# A helical minibinder against an archaeal VapC

The target is VapC, a ribonuclease from Archaea.

Target sequence: MLLDTSAIIEVLRHPKTSNEFRLIQKHVGAEELYVLIVQLAELSDWCIANNAPVRERVERVRNIANIIPLDEDICLEGSRIKNERRRKGFGNFGLLDGLLLAAARSVGERVLTFDRDFAEEEDCILVPFSPVRPLKEMRGFVKGVSSNGIRDEDEGEER

Starting binder, 82 residues: SLERVVRRIFRRLSDRERLRRLRERLEREGLSEGPLGRAAARLFDAAERGELDAEIERLRAEHDTEAEREEFFGQLFFHILA

Predicted starting complex, target first:
């Protein structure tokens, strides 16, 4: 499964007691996890905005997931997917959302997401929406990330 | 697959400095208690003794089905590494 950025932030959240985290665990099981390299930029942006240690958070992502590199095929396919979905009426489906689907398909995986903009997409697992914070209301690059979701781990350790 | 999850846990707990940081993090985050916290402590203690493989196999044997093992180690994976 490829985790969308809000799912990444949720699995890094402390304490690990949210309904969102429990739903992610239930769907993931023992599955292999993936992220696209550009999502580390979104995570870093979120960490800076929330005074969290960037390198420590990236290390946790590397602990749990394979990082897919960005390449030309993913870029071109991602833009095609975005435009196709917008033609079908998903007008808030972004370019990064298309890149996530392209990357997931490139490794034979689905995108695990809370984002309703992935509705009716066969190549995703749409986890039931929590009332707490839709991804689009969060600060960040493409999707936005709300404040104070992840605690500083206090080590501040860099890798 | 279960084996990939187990391998990721094993690799991170086999490094002494990573093991120390993970133990300290779990304590700081209040994750040292409950069934998953106790299982994590068993793996940390076994890793310090050089018995990590044997302890992983004991934890696998505590479950009756492969589906139960996958669910348990999937949960333990996030508990320890995320």
């Amino acid at each position: 499964m490829l985790l969308d950025t809000s799912a990444i932030i949720e699995v890094l959240r402390h304490p690990k007691t949210s309904n969102e985290f429990r739903l992610i665990q239930k769907h993931v099981g023992a599955e292999e996890l993936y992220v696209l390299i550009v999502q580390l930029a979104e995570l870093s942006d979120w960490c800076i905005a929330n005074n969290a240690p960037v390198r420590e958070r990236v290390e946790r992502v590397r602990n749990i997931a394979n990082i897919i590199p960005l390449d030309e095929d993913i870029c071109l396919e991602g833009s095609r997917i975005k435009n196709e979905r917008r033609r079908k009426g998903f007008g808030n489906f972004g370019l990064l959302d298309g890149l996530l689907l392209a990357a997931a398909r490139s490794v034979g995986e689905r995108v695990l997401t809370f984002d309703r903009d992935f509705a009716e997409e066969e190549d995703c697992i749409l986890v039931p929406f929590s009332p707490v914070r839709p991804l689009k209301e969060m600060r960040g690059f493409v999707k936005g990330v709300s404040s104070n979701g992840i605690r500083d781990e206090d080590e501040g350790e860099e890798r | 697959s279960l084996e990939r999850v187990v391998r990721r846990i094993f690799r991170r707990l086999s490094d002494r400095e990573r093991l120390r940081r993970l133990r300290e993090r779990l304590e700081r985050e209040g994750l040292s208690e409950g069934p998953l916290g106790r299982a994590a402590a068993r793996l940390f203690d076994a890793a310090e003794r050089g018995e990590l493989d044997a302890e992983i196999e004991r934890l696998r044997a505590e479950h009756d089905t492969e589906a139960e093992r996958e669910e348990f180690f999937g949960q333990l994976f996030f508990h320890i590494l995320a």

The site on the target combines hydrophobic side chains (V11, F21, V28, L33 and I64), an acidic loop (A30 to E32) and a largely polar stretch running from a helix into a strand (E56 to N66). All structures and binding effects here are computed predictions, not measurements.

Each step mutates the current lead, the best design so far. Target residues are always labelled as such, and all others belong to the binder.

## Step 1: A54E/F78L/H79Y

F78, in helix 5, rests against target V11, F21, V28 and L33. Its neighbour H79 and A54, in helix 4, have no consistent partner on the target.

A54E/F78L/H79Y is a large predicted loss for binding, and the starting design remains the lead. The variant cannot be placed reliably. Shrinking F78 is a plausible cause, though the three effects cannot be separated.

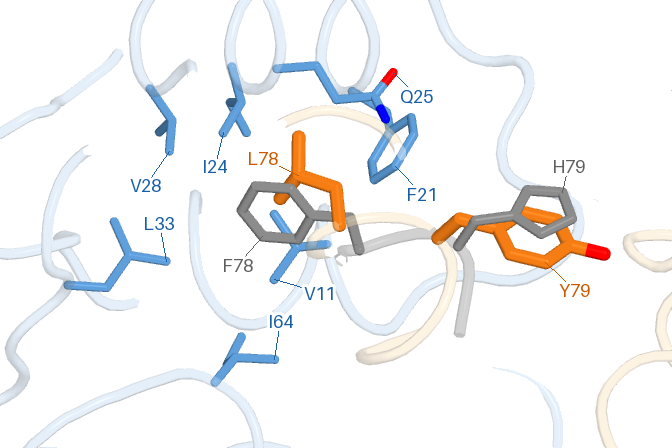
F78L/H79Y overlaid on the earlier pose near target V11, F21 and V28, with old side chains gray, new ones orange and target residues blue. Only one of the repeated predictions is pictured each time, with dashes for its possible hydrogen bonds; the text follows the consensus of the predictions, so the two can differ.

## Step 2: R12D

R12, in helix 1, lies against target N63 and hydrogen-bonds to it.

Frankly, the R12D mutant looks like a long step backward in the prediction, with no dependable binding mode. Aspartate is short and cannot donate hydrogen bonds as arginine does, so it probably fails to keep this link.

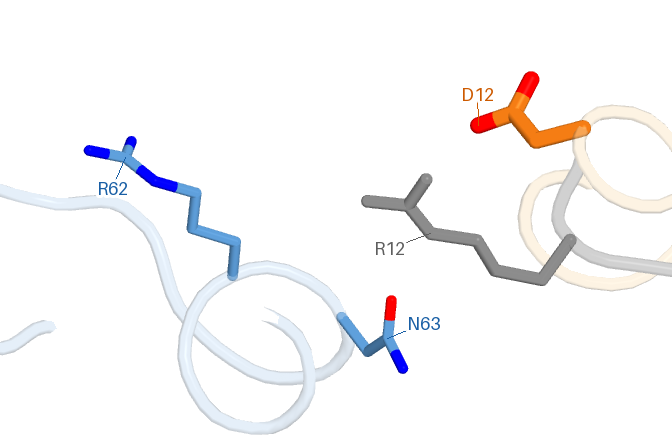
R12D overlaid on the earlier pose beside target R62 and N63.

## Step 3: R4Y

R4, in helix 1, leans on target E32 and forms a salt bridge with it.

With R4Y adopted, the target is expected to be held more tightly, and this variant becomes the current lead. Y4 lies against target E31 and E32 and hydrogen-bonds to the backbone of target L33 and I64. Ring packing and these new bonds apparently outweigh the loss of both the salt bridge and a backbone hydrogen bond from A82 to target K16.

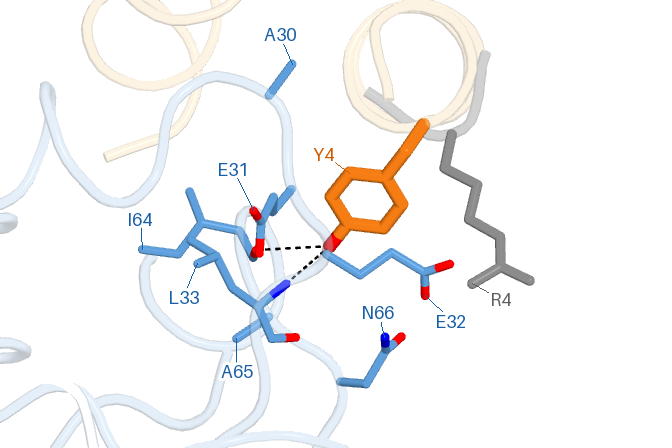
R4Y among target E31, E32, L33 and I64.

## Step 4: F78L

In the current lead, F78 nestles among target V11, K16, F21, V28 and L33.

The change is F78L alone, and the predicted hold on the target is far looser. No reliable complex emerges. Leucine is hydrophobic too, which suggests that this patch needs the size or flat shape of the ring.

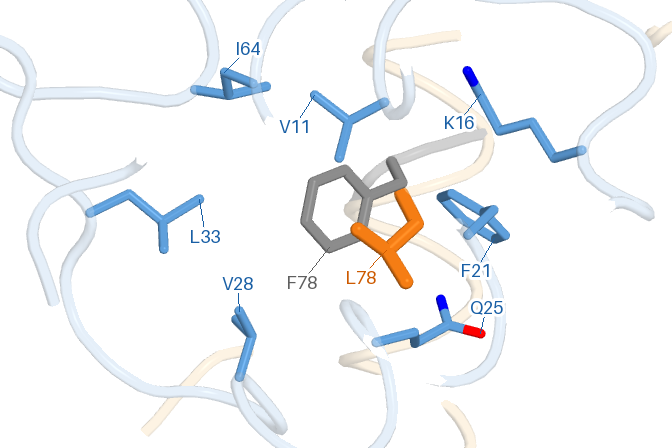
F78L overlaid on the earlier pose among target V11, F21, V28 and L33.

## Step 5: Y4A/R18F/F78M

Y4 contacts the target's acidic loop and nearby backbone, and F78 its hydrophobic patch. R18, in helix 2, has no stable contact in this lead.

Between Y4A/R18F/F78M and the current lead, the computed advantage goes heavily to the lead. The variant's position is unresolved. Removing two interface rings probably costs packing, but no single mutation can be blamed.

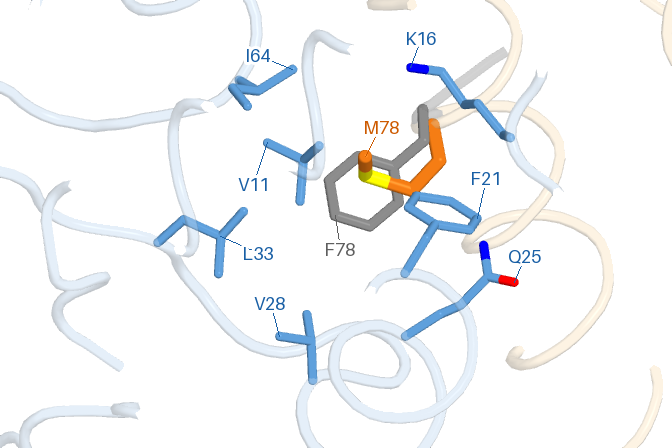
F78M overlaid on the earlier pose near target V11, F21 and L33.

## Step 6: L81I

L81, late in helix 5, touches target N63 and hydrogen-bonds to it through its own backbone.

Under L81I, predicted affinity is sharply diminished, and no trustworthy contacts can be assigned. The residues are isomers, so shape is the likely issue: isoleucine branches closer to the backbone and may disturb the helix end that makes the bond.

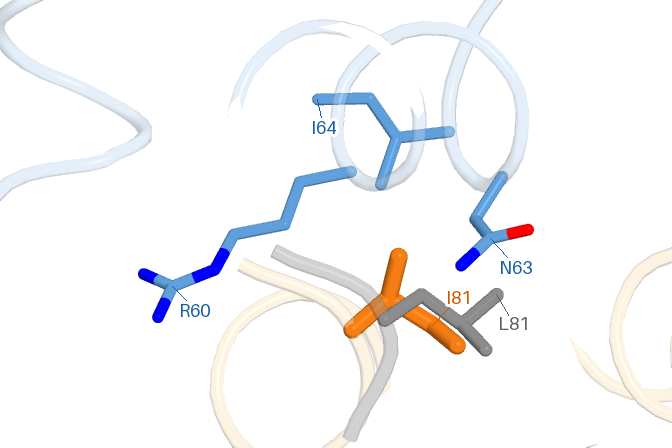
L81I beside target R60, N63 and I64.

## Step 7: Y4E/L31S/E70I

Y4 lies on target E31 and E32, loop residue L31 on target H14, and E70, in helix 5, on target A30.

Y4E/L31S/E70I is a predicted loss for binding. E4 loses the tyrosine's hydrogen bonds and puts a negative charge near target E32, S31 only grazes target H14, and I70 has no lasting contact. R8 gains a salt bridge to target E32 but gives up bonds to the backbone of target R62 and A65. Repulsion and reduced packing may both contribute.

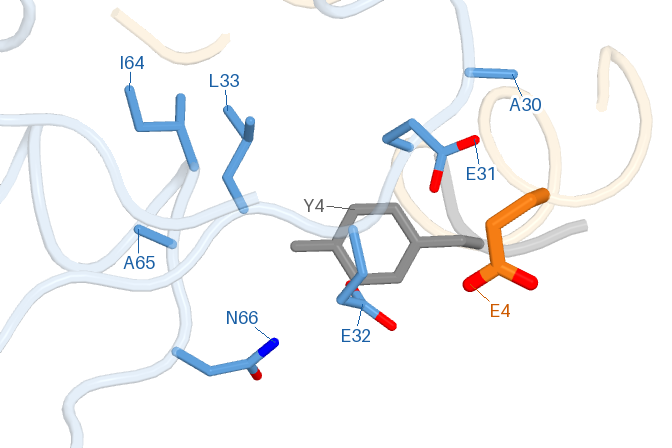
Y4E near target E31, E32 and L33.

## Step 8: Y4F/R12V/A82R

Y4 hydrogen-bonds to the backbone of target L33 and I64, while R12 bonds to target N63 and the backbone of target R62. The terminal A82 touches target I64 and bonds through its backbone to target R60.

The Y4F/R12V/A82R mutant looks like a major setback for modelled binding, with no clear docking. Plausible causes include the missing tyrosine hydroxyl, the lost arginine donors and crowding at the terminus.

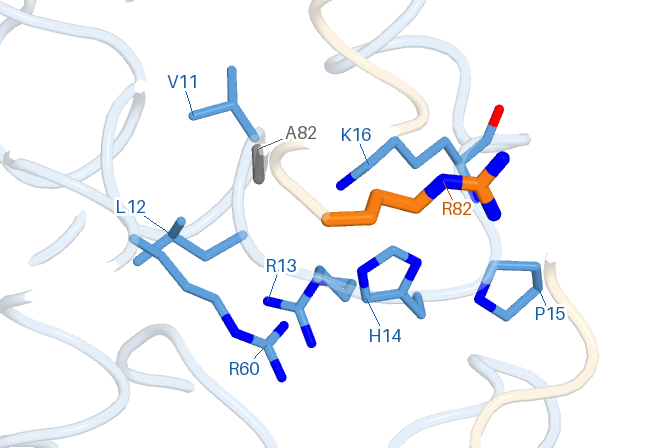
A82R overlaid on the earlier pose near target L12, K16 and R60.

## Step 9: R8E

R8, in helix 1, hydrogen-bonds to target N66 and the backbone of target R62, N63 and A65, and also rests on that alanine.

Should R8E be adopted, the target is predicted to be held far more weakly. The binder finds no convincing position. Backbone carbonyls pair well with arginine's donors, whereas glutamate presumably confronts them with more acceptors.

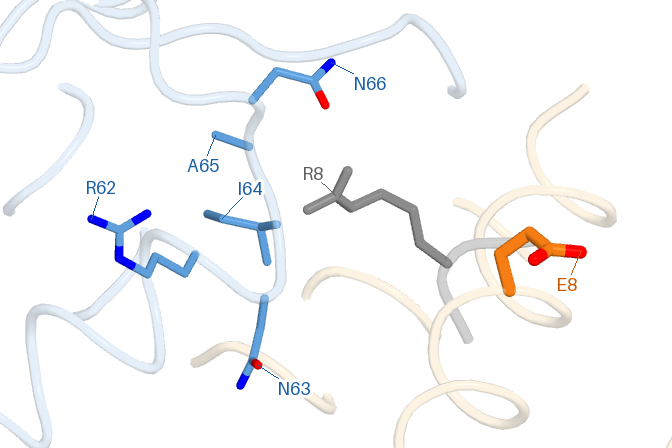
R8E overlaid on the earlier pose along target R62 to N66.

## Step 10: F77I

F77, in helix 5, presses against target I64.

The computed effect of F77I is a much looser hold, leaving the interface uncertain. A shorter, branched side chain probably cannot cover target I64 as the broad ring does.

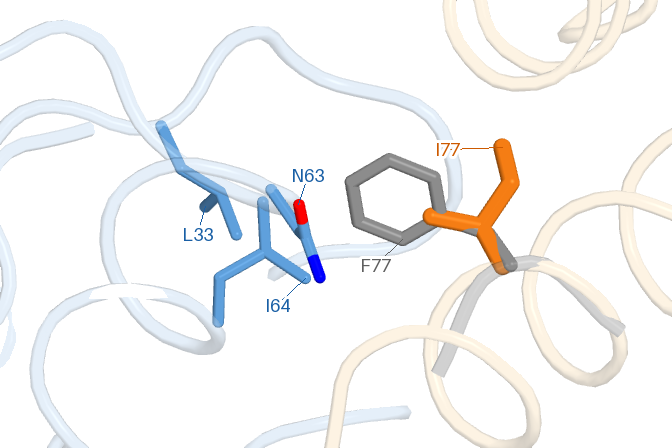
F77I overlaid on the earlier pose near target L33, N63 and I64.

## Step 11: R8L/R28Y/L81Q

R8 bonds along target R62 to N66, and L81 meets target N63. R28, in helix 2, sits near the like charge of target R60.

Set against R8L/R28Y/L81Q, the current lead has a wide advantage in predicted binding. The variant has no well-defined placement. Any relief of repulsion seems to be overwhelmed, perhaps because leucine cannot make R8's hydrogen bonds and glutamine packs differently from L81.

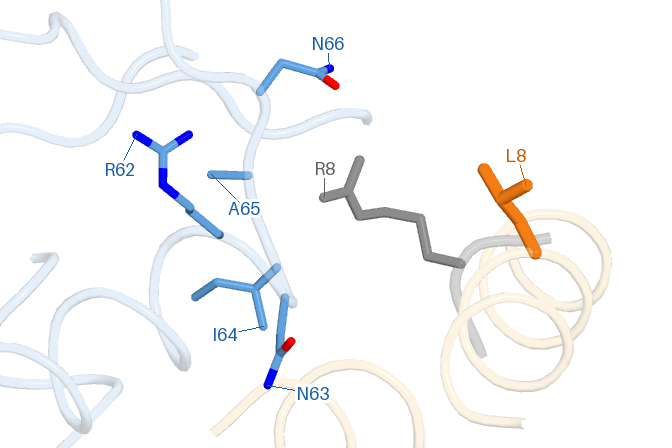
R8L overlaid on the earlier pose beside target R62, N63, A65 and N66.

## Step 12: S1T/R28K/A82K

S1 shares a backbone-to-backbone hydrogen bond with target A30. R28 is near target R60, and A82 contacts target R60 and I64.

With S1T/R28K/A82K, expected affinity falls far below the lead's, and no credible complex results. The first two mutations are conservative, so suspicion falls on the long, positive lysine at position 82 near target R60, although its effect is not isolated.

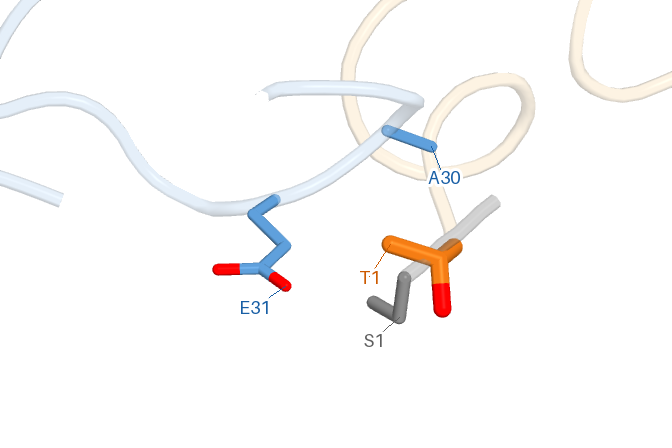
S1T overlaid on the earlier pose beside target A30 and E31.

## Step 13: Y4L/E70V/F78T

Y4 and E70 contact the target's acidic loop, while F78 covers its hydrophobic patch.

Y4L/E70V/F78T is a severe loss for computed binding, and its contacts cannot be trusted. Small, polar threonine is probably a poor substitute for F78, and leucine cannot supply Y4's hydrogen bonds.

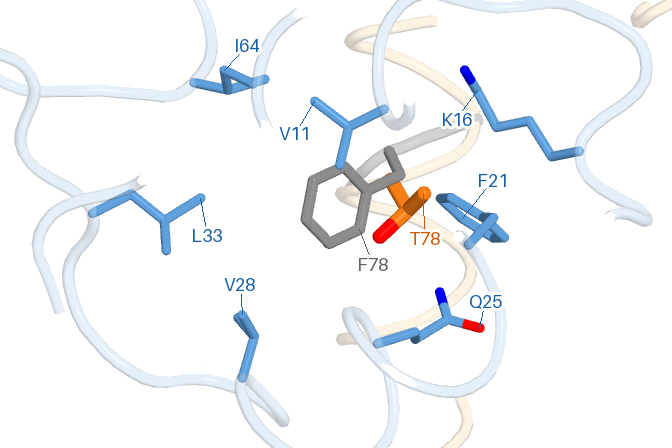
F78T overlaid on the earlier pose among target V11, F21, V28 and L33.

## Step 14: F78L/L81F/A82F

Near the binder's C-terminus, F78 meets the target's hydrophobic patch, L81 target N63, and A82 target R60 and I64.

The F78L/L81F/A82F mutant looks like a substantial retreat in predicted binding, without a settled orientation. The added rings do not rescue F78L, which fares badly alone, suggesting that aromatic bulk must sit in a particular place.

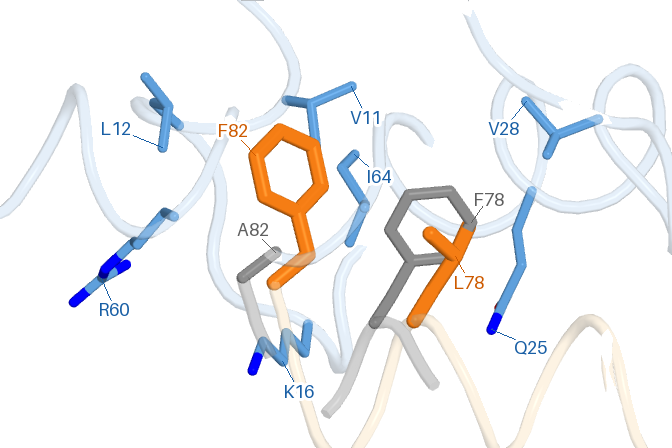
F78L/A82F near target V11, V28, R60 and I64.

## Step 15: S32R/E70K/Q75A

Loop residue S32 has no regular target contact. In helix 5, E70 touches target A30 and Q75 touches target Q25.

With S32R/E70K/Q75A adopted, the target is predicted to be held more tightly, and these mutations join R4Y in the current lead. R32 still has no steady partner, K70 stays on target A30, and A75 only brushes target Q25. R8 gains packing against target I64. These contacts do not clearly explain the gain. Added positive charge may suit the target's acidic loop, but no one mutation can be credited.

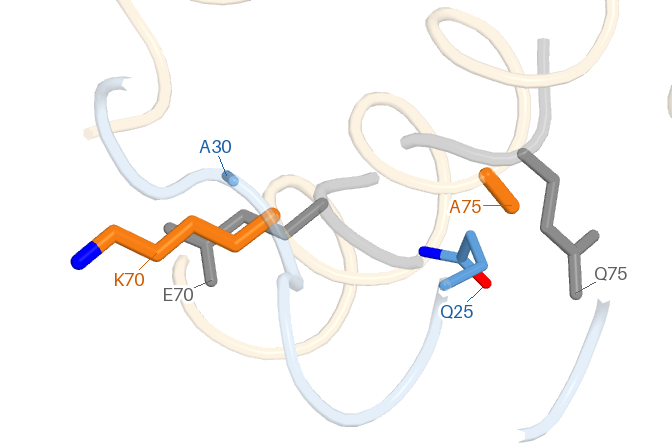
E70K/Q75A beside target Q25 and A30.

## Step 16: R8S/A75M/A82W

R8 bonds along target R62 to N66, and A75 skims target Q25. A82 now fits against target F21 and I64 while bonding to target R60.

The change to R8S/A75M/A82W makes the modelled hold far looser, with no reliable arrangement. Serine is probably too short for R8's network, and tryptophan may be too large for alanine's space.

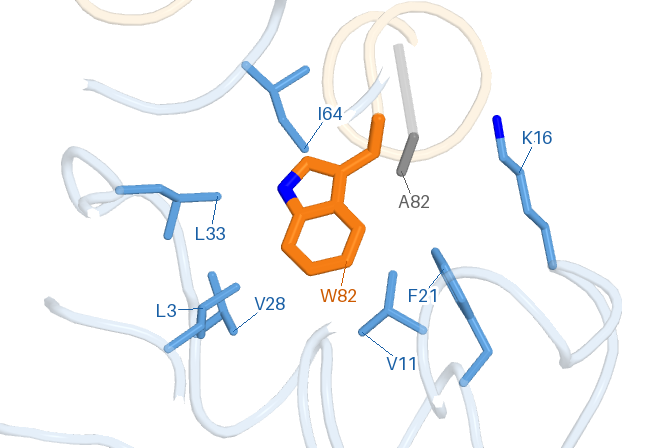
A82W among target V11, K16, F21 and I64.

## Step 17: S1Y/Y4D/R25H

S1 bonds to the backbone of target A30. Y4 lies along target E31 to L33 and bonds to the backbone of target L33 and I64. R25, in helix 2, forms a salt bridge with target E56 and rests against target R60 despite their like charges.

For S1Y/Y4D/R25H, predicted affinity is greatly diminished, and the bound geometry is uncertain. Aspartate may be repelled by the target's acidic loop, as proposed for glutamate in step 7, and histidine is unlikely to keep the salt bridge.

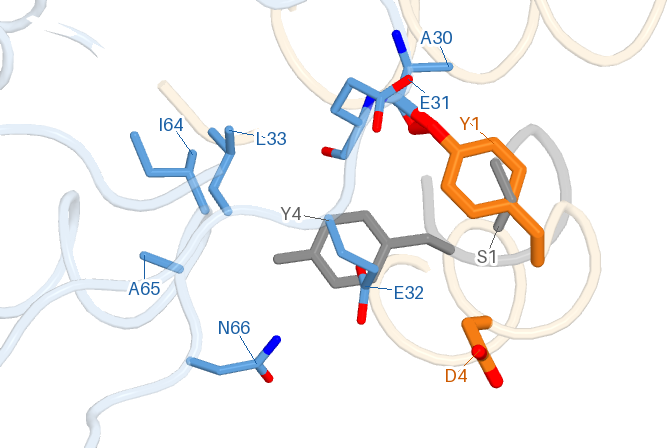
S1Y/Y4D near target A30, E31, E32 and L33.

## The final design and what the target favors

The best design is the lead from step 15, carrying R4Y/S32R/E70K/Q75A. It is predicted to bind far better than the start, and its interface is modelled with confidence.

Final sequence: SLEYVVRRIFRRLSDRERLRRLRERLEREGLREGPLGRAAARLFDAAERGELDAEIERLRAEHDTEAERKEFFGALFFHILA

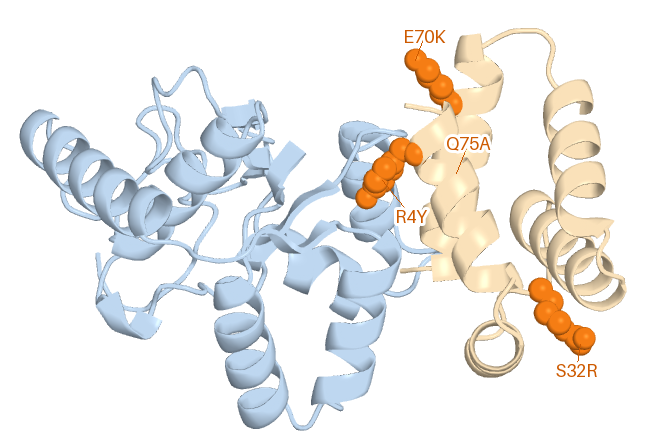
The final complex, with the target pale blue, the binder pale orange and the side chains changed by R4Y/S32R/E70K/Q75A as orange spheres.

The predictions favor an interface carried by helices 1 and 5. Helix 1 supplies hydrogen bonds: tyrosine at position 4 lies on the target's acidic loop and reaches its backbone, while arginines at 8 and 12 offer long donors to target R62 to N66. Helix 5 supplies shape, with phenylalanine at 78 on the hydrophobic patch, phenylalanine at 77 on target I64, and leucine at 81 beside target N63.

In helix 2, R21, R25 and E29 form salt bridges with target E59, E56 and R60 respectively, though their individual worth is untested. R32, K70 and A75 are favored as a group.

The predictions argue against acids at 8 and 12, and probably at 4, and against even the mild-looking swaps F77I, F78L and L81I. Position 82 seems best kept small, although larger residues there appear only alongside other mutations.